Client: The target is an immunity protein 45 domain-containing protein from Capnocytophaga: MNKLKINVVTLKEDEYLIRDSIRFENCSYLQLLIDYEDIATYPDFEDMLIVPSELCKSSLQTGEYLLFTCACGVADDGGWSKIKVTHSEAIVQWDFLRGKPYCFKFSKENYLKEIQIINKKSYTFIPKEIIFPEI

The starting binder is a nanobody: QVQLQESGGGLVQAGGSLRLSCAASGTLSGVQYMGWYRQAPGKEREFVAAITRTGSTVYADSVKGRFTISRDNAKNTVYLQMNSLKPEDTAVYYCAVSLDSVIGPDYVSYWGQGTQVTVSS

Structure prediction before any mutation:
């Protein structure tokens, strides 16, 4: 079982997040740790943002969700595609179907508990709008 | 561990130029940016400029258009070209390396020793 930790990082005055040559300020973003490592430190996940609304939706049912996207907010523009999220009795599983064969398995309790942090406060999250590619 | 060696500070008249260098050595895997902060007497340390792992550059508004950051990837060295210097630019300039994507002094992982820049009127 992988361990999921989600942190909301709220940028203070004079703090900036830089992803994909875009400067973000006066906002919040999600930091995601898998097995105590910030996934953004992996080369395969550089310059991405975690999509809070998609992550919340993924906690409700099995489906495909755009959990990661480019900083520009256009889905699949930076090589990101939807991830298969599968709910079973005790497990939530992520399958990265495009590019890299990552598979993460979380206990359902861990997954649901961590995702609740997203709605604890009224945050001004990035990305603000996701443009999905046409089928 | 990362070791940082700064050079290039000094005294210059207003309107002049200086070029700072910072050479990084040690374990650089996971570095998200290298850059410069500065601290004037009695002030908090403030961001100046950074260059990210992918080569994107970021500047504080107070130096934009006057300062240019660049990187020599083969030498793991960053440079700060400071043009049109003002007395307000007088500070100790610190090289910084961060393992975090957030720019801010609380997110810096390694600091250099600092180099004094003094701009006389």
């Amino acid at each position: 079982m992988n361990k999921l930790k989600i942190n909301v990082v709220t940028l203070k005055e004079d703090e900036y997040l830089i992803r994909d040559s875009i400067r973000f300020e006066n906002c919040s973003y999600l930091q995601l740790l898998i097995d105590y490592e910030d996934i953004a430190t992996y080369p395969d996940f550089e310059d991405m943002l975690i999509v809070p609304s998609e992550l919340c939706k993924s906690s409700l049912q099995t489906g495909e969700y755009l959990l990661f996207t480019c900083a520009c907010g256009v889905a699949d523009d930076g090589g990101w595609s939807k991830i298969k999220v599968t709910h079973s009795e005790a497990i939530v599983q992520w399958d990265f179907l495009r590019g890299k064969p990552y598979c993460f398995k979380f206990s359902k309790e861990n997954y649901l508990k961590e995702i609740q942090i997203i709605n604890k406060k009224s945050y001004t999250f990035i990305p603000k709008e996701i443009i999905f590619p046409e089928i | 561990q990362v070791q940082l060696q700064e050079s290039g500070g000094g005294l210059v008249q207003a309107g002049g130029s200086l070029r700072l260098s910072c050479a990084a050595s040690g374990t650089l895997s996971g570095v998200q940016y290298m850059g410069w902060y500065r601290q004037a007497p009695g002030k908090e340390r403030e961001f100046v400029a950074a260059i990210t792992r992918t080569g994107s550059t970021v500047y504080a508004d107070s130096v934009k258009g006057r300062f240019t950051i660049s990187r020599d990837n083969a030498k793991n060295t960053v440079y700060l070209q400071m043009n049109s210097l003002k007395p307000e630019d007088t500070a100790v300039y610190y090289c910084a390396v961060s393992l975090d994507s957030v720019i801010g002094p609380d997110y810096v992982s390694y600091w250099g020793q600092g180099t004094q820049v003094t701009v006389s009127s």

Where does it sit?

Consultant: Numbering each chain sequentially, CDR2 lies by target I18, S21 and E46, CDR3 by target L11, E15, Y16 and Y29, and framework F47 against target Y16. The structures and binding effects, however plausible, are only predictions.

Client: How do you rate Y107R, in the binder's CDR3?

Consultant: Very beneficial, by prediction. Tyrosine packs against target E15; arginine keeps that packing and adds a salt bridge, so a positive charge seems to suit this acidic loop. Binder T54 also gains contact with target D47. This mutant becomes the working design.

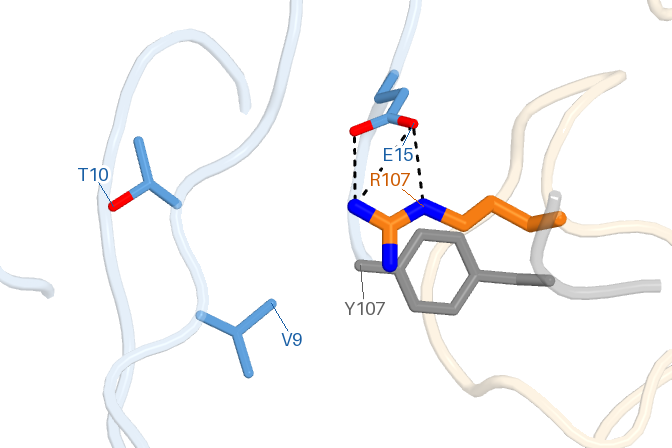
Y107R beside target V9, T10 and E15, with the old side chain gray, the new one orange and target residues blue. Dashes in these pictures mark polar contacts in a single prediction; the discussion ignores those that don't recur across predictions.

Client: True or false: V102I, also in CDR3, binds less tightly than the working design.

Consultant: False; predicted binding is roughly equal. Both side chains rest on target L11, E15 and Y29, so the extra carbon apparently adds little. Valine stays.

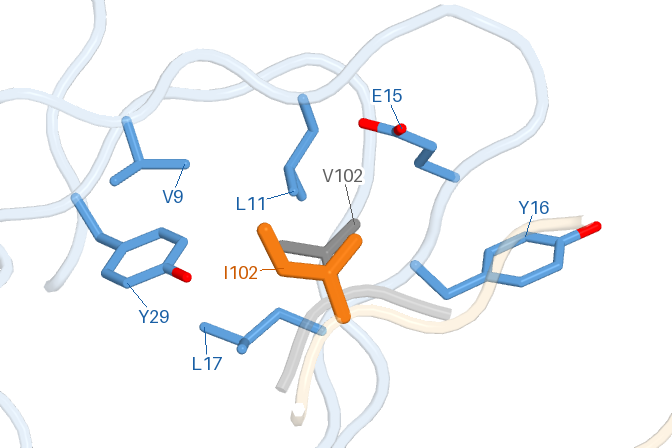
V102I among target L11, E15 and Y29.

Client: Can T52V in CDR2, with S101L in CDR3, be regarded as beneficial?

Consultant: Yes, the pair is predicted to help. Valine packs on target I18, where threonine has no steady contact in the working design. Leucine, like serine, only grazes target Y16, L17, R19 and Y29, but also reaches D38 and A40. More hydrophobic contact may be the reason, though neither mutation can take sole credit. Both are carried forward.

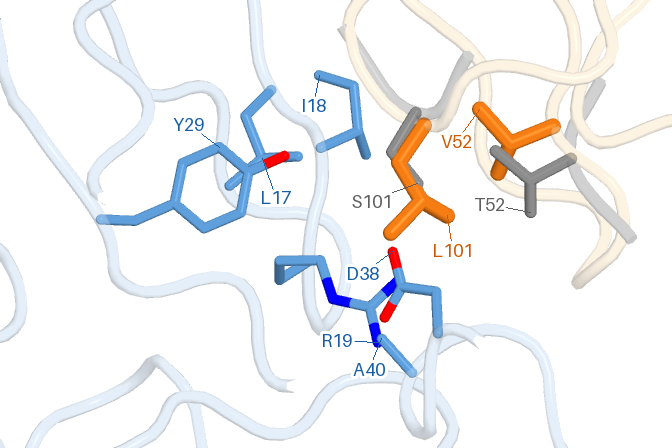
S101L and T52V with target L17, I18, R19, Y29, D38 and A40.

Client: Do R53V and Y59V, both in CDR2, give the target a stronger partner?

Consultant: No, a weaker one is expected. R53 forms a salt bridge with target E46 and a hydrogen bond to the backbone of target T41; valine can do neither. Position 59 also loses its backbone hydrogen bond to target R23. Either loss could matter, and both mutations are dropped.

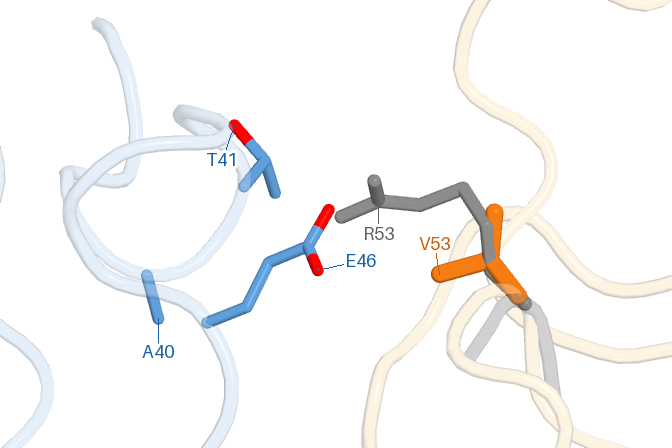
R53V near target A40, T41 and E46.

Client: Is P105L, in CDR3, better, worse or the same?

Consultant: Better, as modelled. Proline packs against target D14, while leucine has no steady contact, so the contacts don't explain the gain. Removing proline's rigid ring might let the loop settle differently. L105 joins the working design.

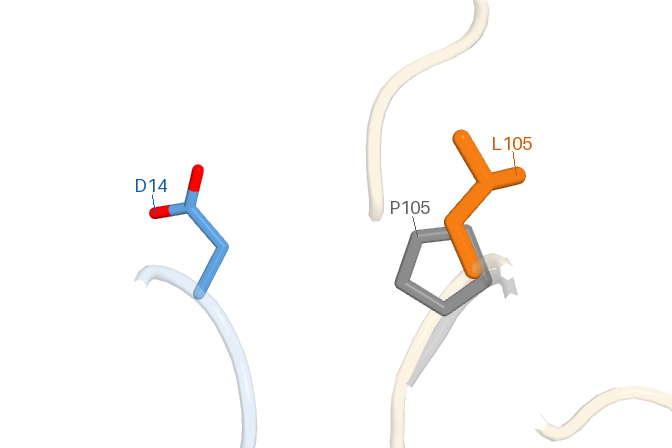
P105L beside target D14.

Client: Is the binder improved by L101F with R107L?

Consultant: It appears not; predicted binding worsens. Phenylalanine packs on target A40 and T41, replacing leucine's light contacts, but L107 barely reaches target E15 and cannot form the salt bridge. That loss is a plausible cause, though the bulky ring may contribute. Neither is kept.

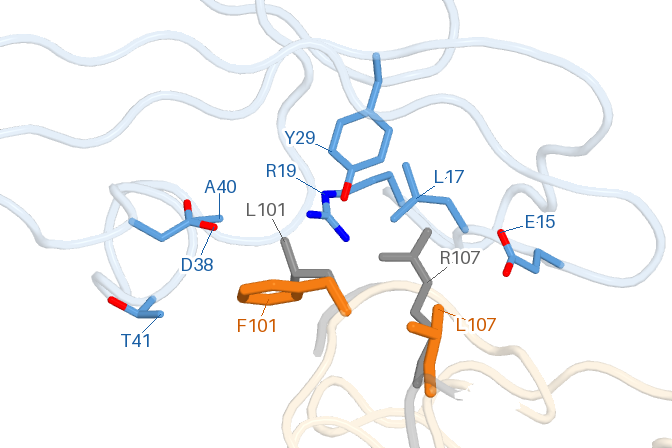
L101F and R107L with target E15, A40 and T41.

Client: How would you rate R53G?

Consultant: Harmful, the prediction suggests. Arginine only brushes target E46 in the current model, and glycine makes no steady contact. So small a loss hardly explains it; perhaps positive charge near that acid still helps, or glycine loosens CDR2. Arginine stays.

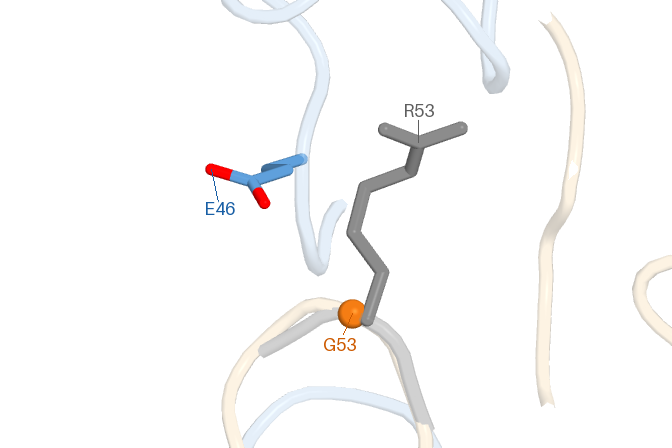
R53G near target E46.

Client: True or false: S56G, in CDR2, weakens binding.

Consultant: False; computed binding is about level. The hydrogen bond to target S21 disappears and glycine just skims target I18. New packing, of binder V58 on target Y16 and binder I103 on target I18, may compensate. The working design keeps serine.

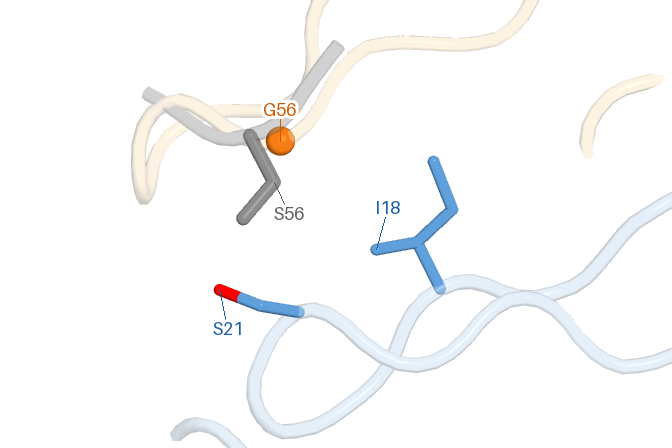
S56G near target I18 and S21.

Client: Would V52T with D106G count as beneficial?

Consultant: No, the pair is predicted to be detrimental. Threonine still packs on target I18, though it is more polar than valine. In CDR3, glycine gives up the salt bridge from D106 to target K12. That is the more visible loss, but the two effects can't be separated. Both are discarded.

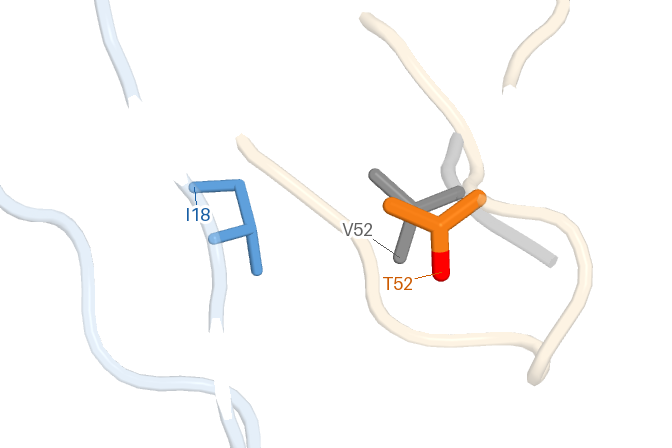
V52T against target I18.

Client: Do V58I in CDR2 and G104M in CDR3 make a stronger partner?

Consultant: No, a much weaker one, by prediction. V58 packs on target I18 and R23, while G104 lightly touches target D14 and E15. The mutant has no reliable modelled placement, so its contacts can't be read. Either larger side chain might crowd the interface, and neither is adopted.

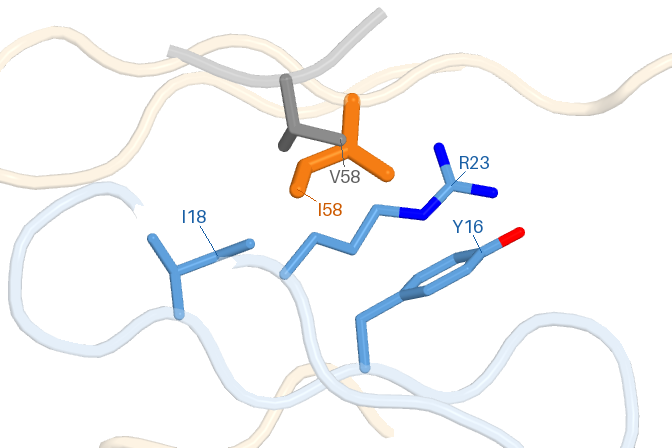
V58I with target Y16, I18 and R23.

Client: Is G104T alone better, worse or the same?

Consultant: Far worse, as computed. Threonine packs against target E15 and hydrogen-bonds to it, but E15 loses its salt bridge with binder R107 and its packing with binder V102. A side chain here seems to disrupt better contacts, or the loop may need glycine's flexibility. Either would also fit the methionine mutant. Glycine remains.

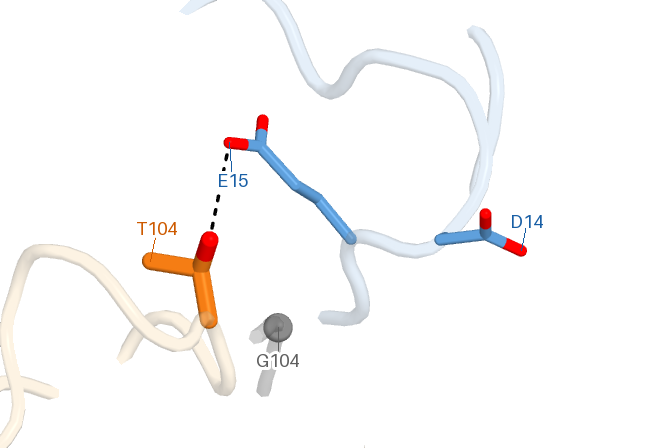
G104T beside target D14 and E15.

Client: Does L101V improve the binder?

Consultant: It appears not; predicted binding hardly changes. Valine packs on target L17 and A40 in place of leucine's scattered light touches. Either aliphatic residue seems adequate, and leucine is retained.

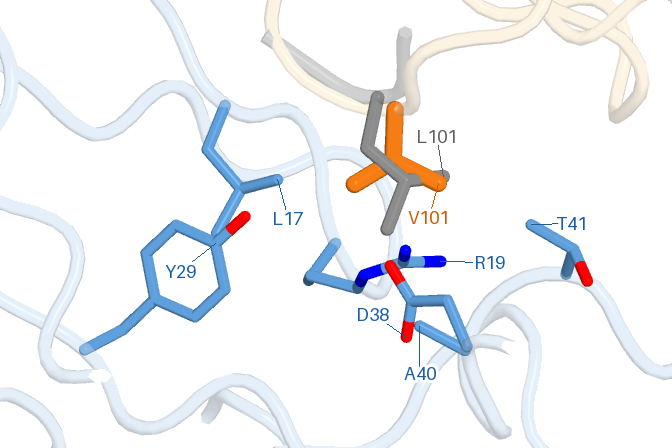
L101V among target L17, R19, Y29 and A40.

Client: What is your rating of Q32R in CDR1 with I103W in CDR3?

Consultant: Very harmful, according to the prediction. Arginine keeps glutamine's packing on target T41, adding a salt bridge to target E46 and a hydrogen bond to the backbone of target A40. Tryptophan keeps isoleucine's packing and backbone hydrogen bond with target Y16. These contacts don't explain the drop, and neither mutation can be singled out. Both are left behind.

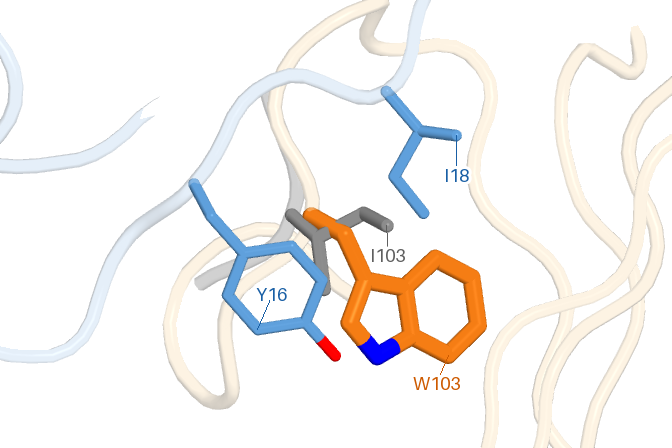
I103W beside target Y16 and I18.

Client: True or false: L101W binds less tightly than the working design.

Consultant: True, it is predicted to bind less tightly. Tryptophan replaces leucine's glancing contacts with a hydrogen bond to target D38 and packing on target A40. Since valine is tolerated and the phenylalanine mutant also fares worse, large rings may fit poorly here. Leucine stays.

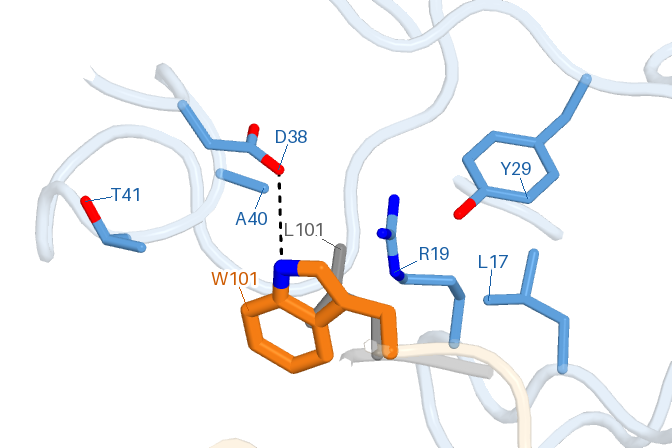
L101W among target R19, Y29, D38 and A40.

Client: Can V102S be considered beneficial?

Consultant: No, it is expected to be highly detrimental. Serine hydrogen-bonds to target Y29 but loses valine's packing on target L11, E15 and Y29. Given that isoleucine is tolerated, this spot seems to need hydrophobic bulk. Valine is kept.

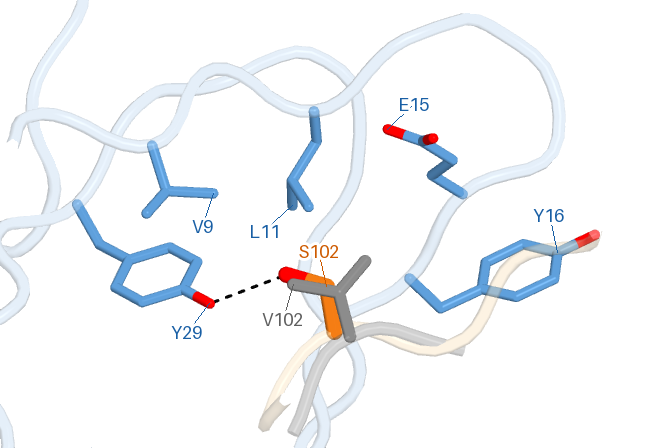
V102S among target L11, E15 and Y29.

Client: Does T54P, in CDR2, give the target a stronger partner?

Consultant: No, a weaker one in the model. Threonine packs on target E46; proline has no steady contact. Binder R53 gains a salt bridge to target D47, but binder V52 and S56 lose their contacts with target I18 and S21, suggesting that proline reshapes the loop. Threonine is retained.

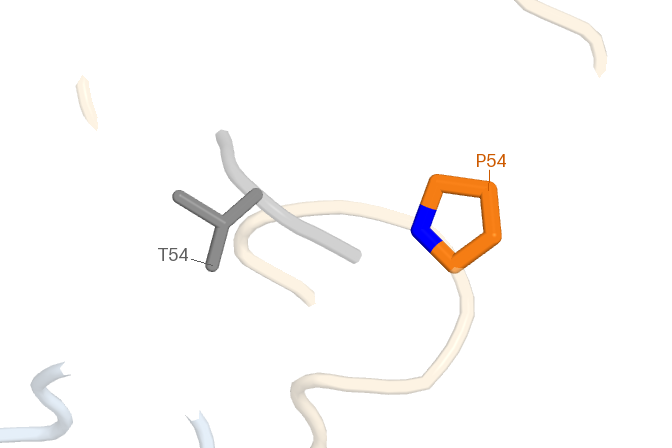
T54P, with the old binder laid onto the new pose and no target residue close enough to be drawn.

Client: Which design is best overall?

Consultant: The one carrying T52V, S101L, P105L and Y107R. It is predicted to bind far better than the start, with moderate confidence in the modelled interface. Its sequence is: QVQLQESGGGLVQAGGSLRLSCAASGTLSGVQYMGWYRQAPGKEREFVAAIVRTGSTVYADSVKGRFTISRDNAKNTVYLQMNSLKPEDTAVYYCAVSLDLVIGLDRVSYWGQGTQVTVSS

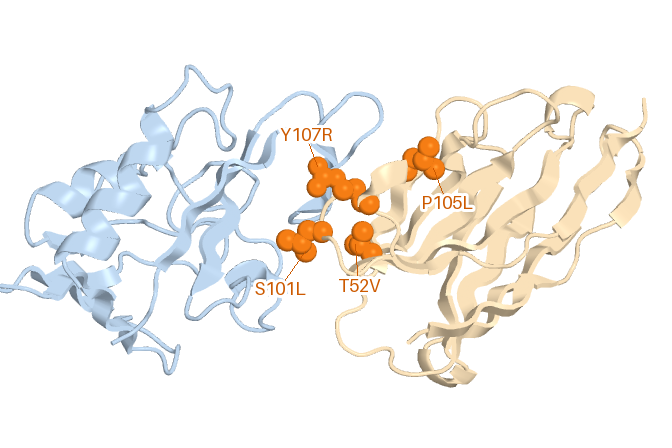
The final complex, with the target pale blue, the binder pale orange and side chains that differ from the start as orange spheres.

Client: What does this target want from a binder?

Consultant: In CDR3, the predictions favor arginine at 107 for target E15, valine or isoleucine at 102 against target L11 and Y29, glycine at 104 and leucine over proline at 105. Leucine or valine suits 101. On evidence from paired mutations only, they also favor D106 for target K12 and I103 against target Y16.

In CDR2, they favor keeping R53 and T54 near target E46 and, more tentatively, valines at 52 and 58 on target I18. Position 56 accepts serine or glycine.

They disfavor serine at 102, side chains at 104, large aromatics at 101 and proline at 54. A new hydrogen bond appears to be a poor trade when it costs hydrophobic packing or the salt bridge to target E15.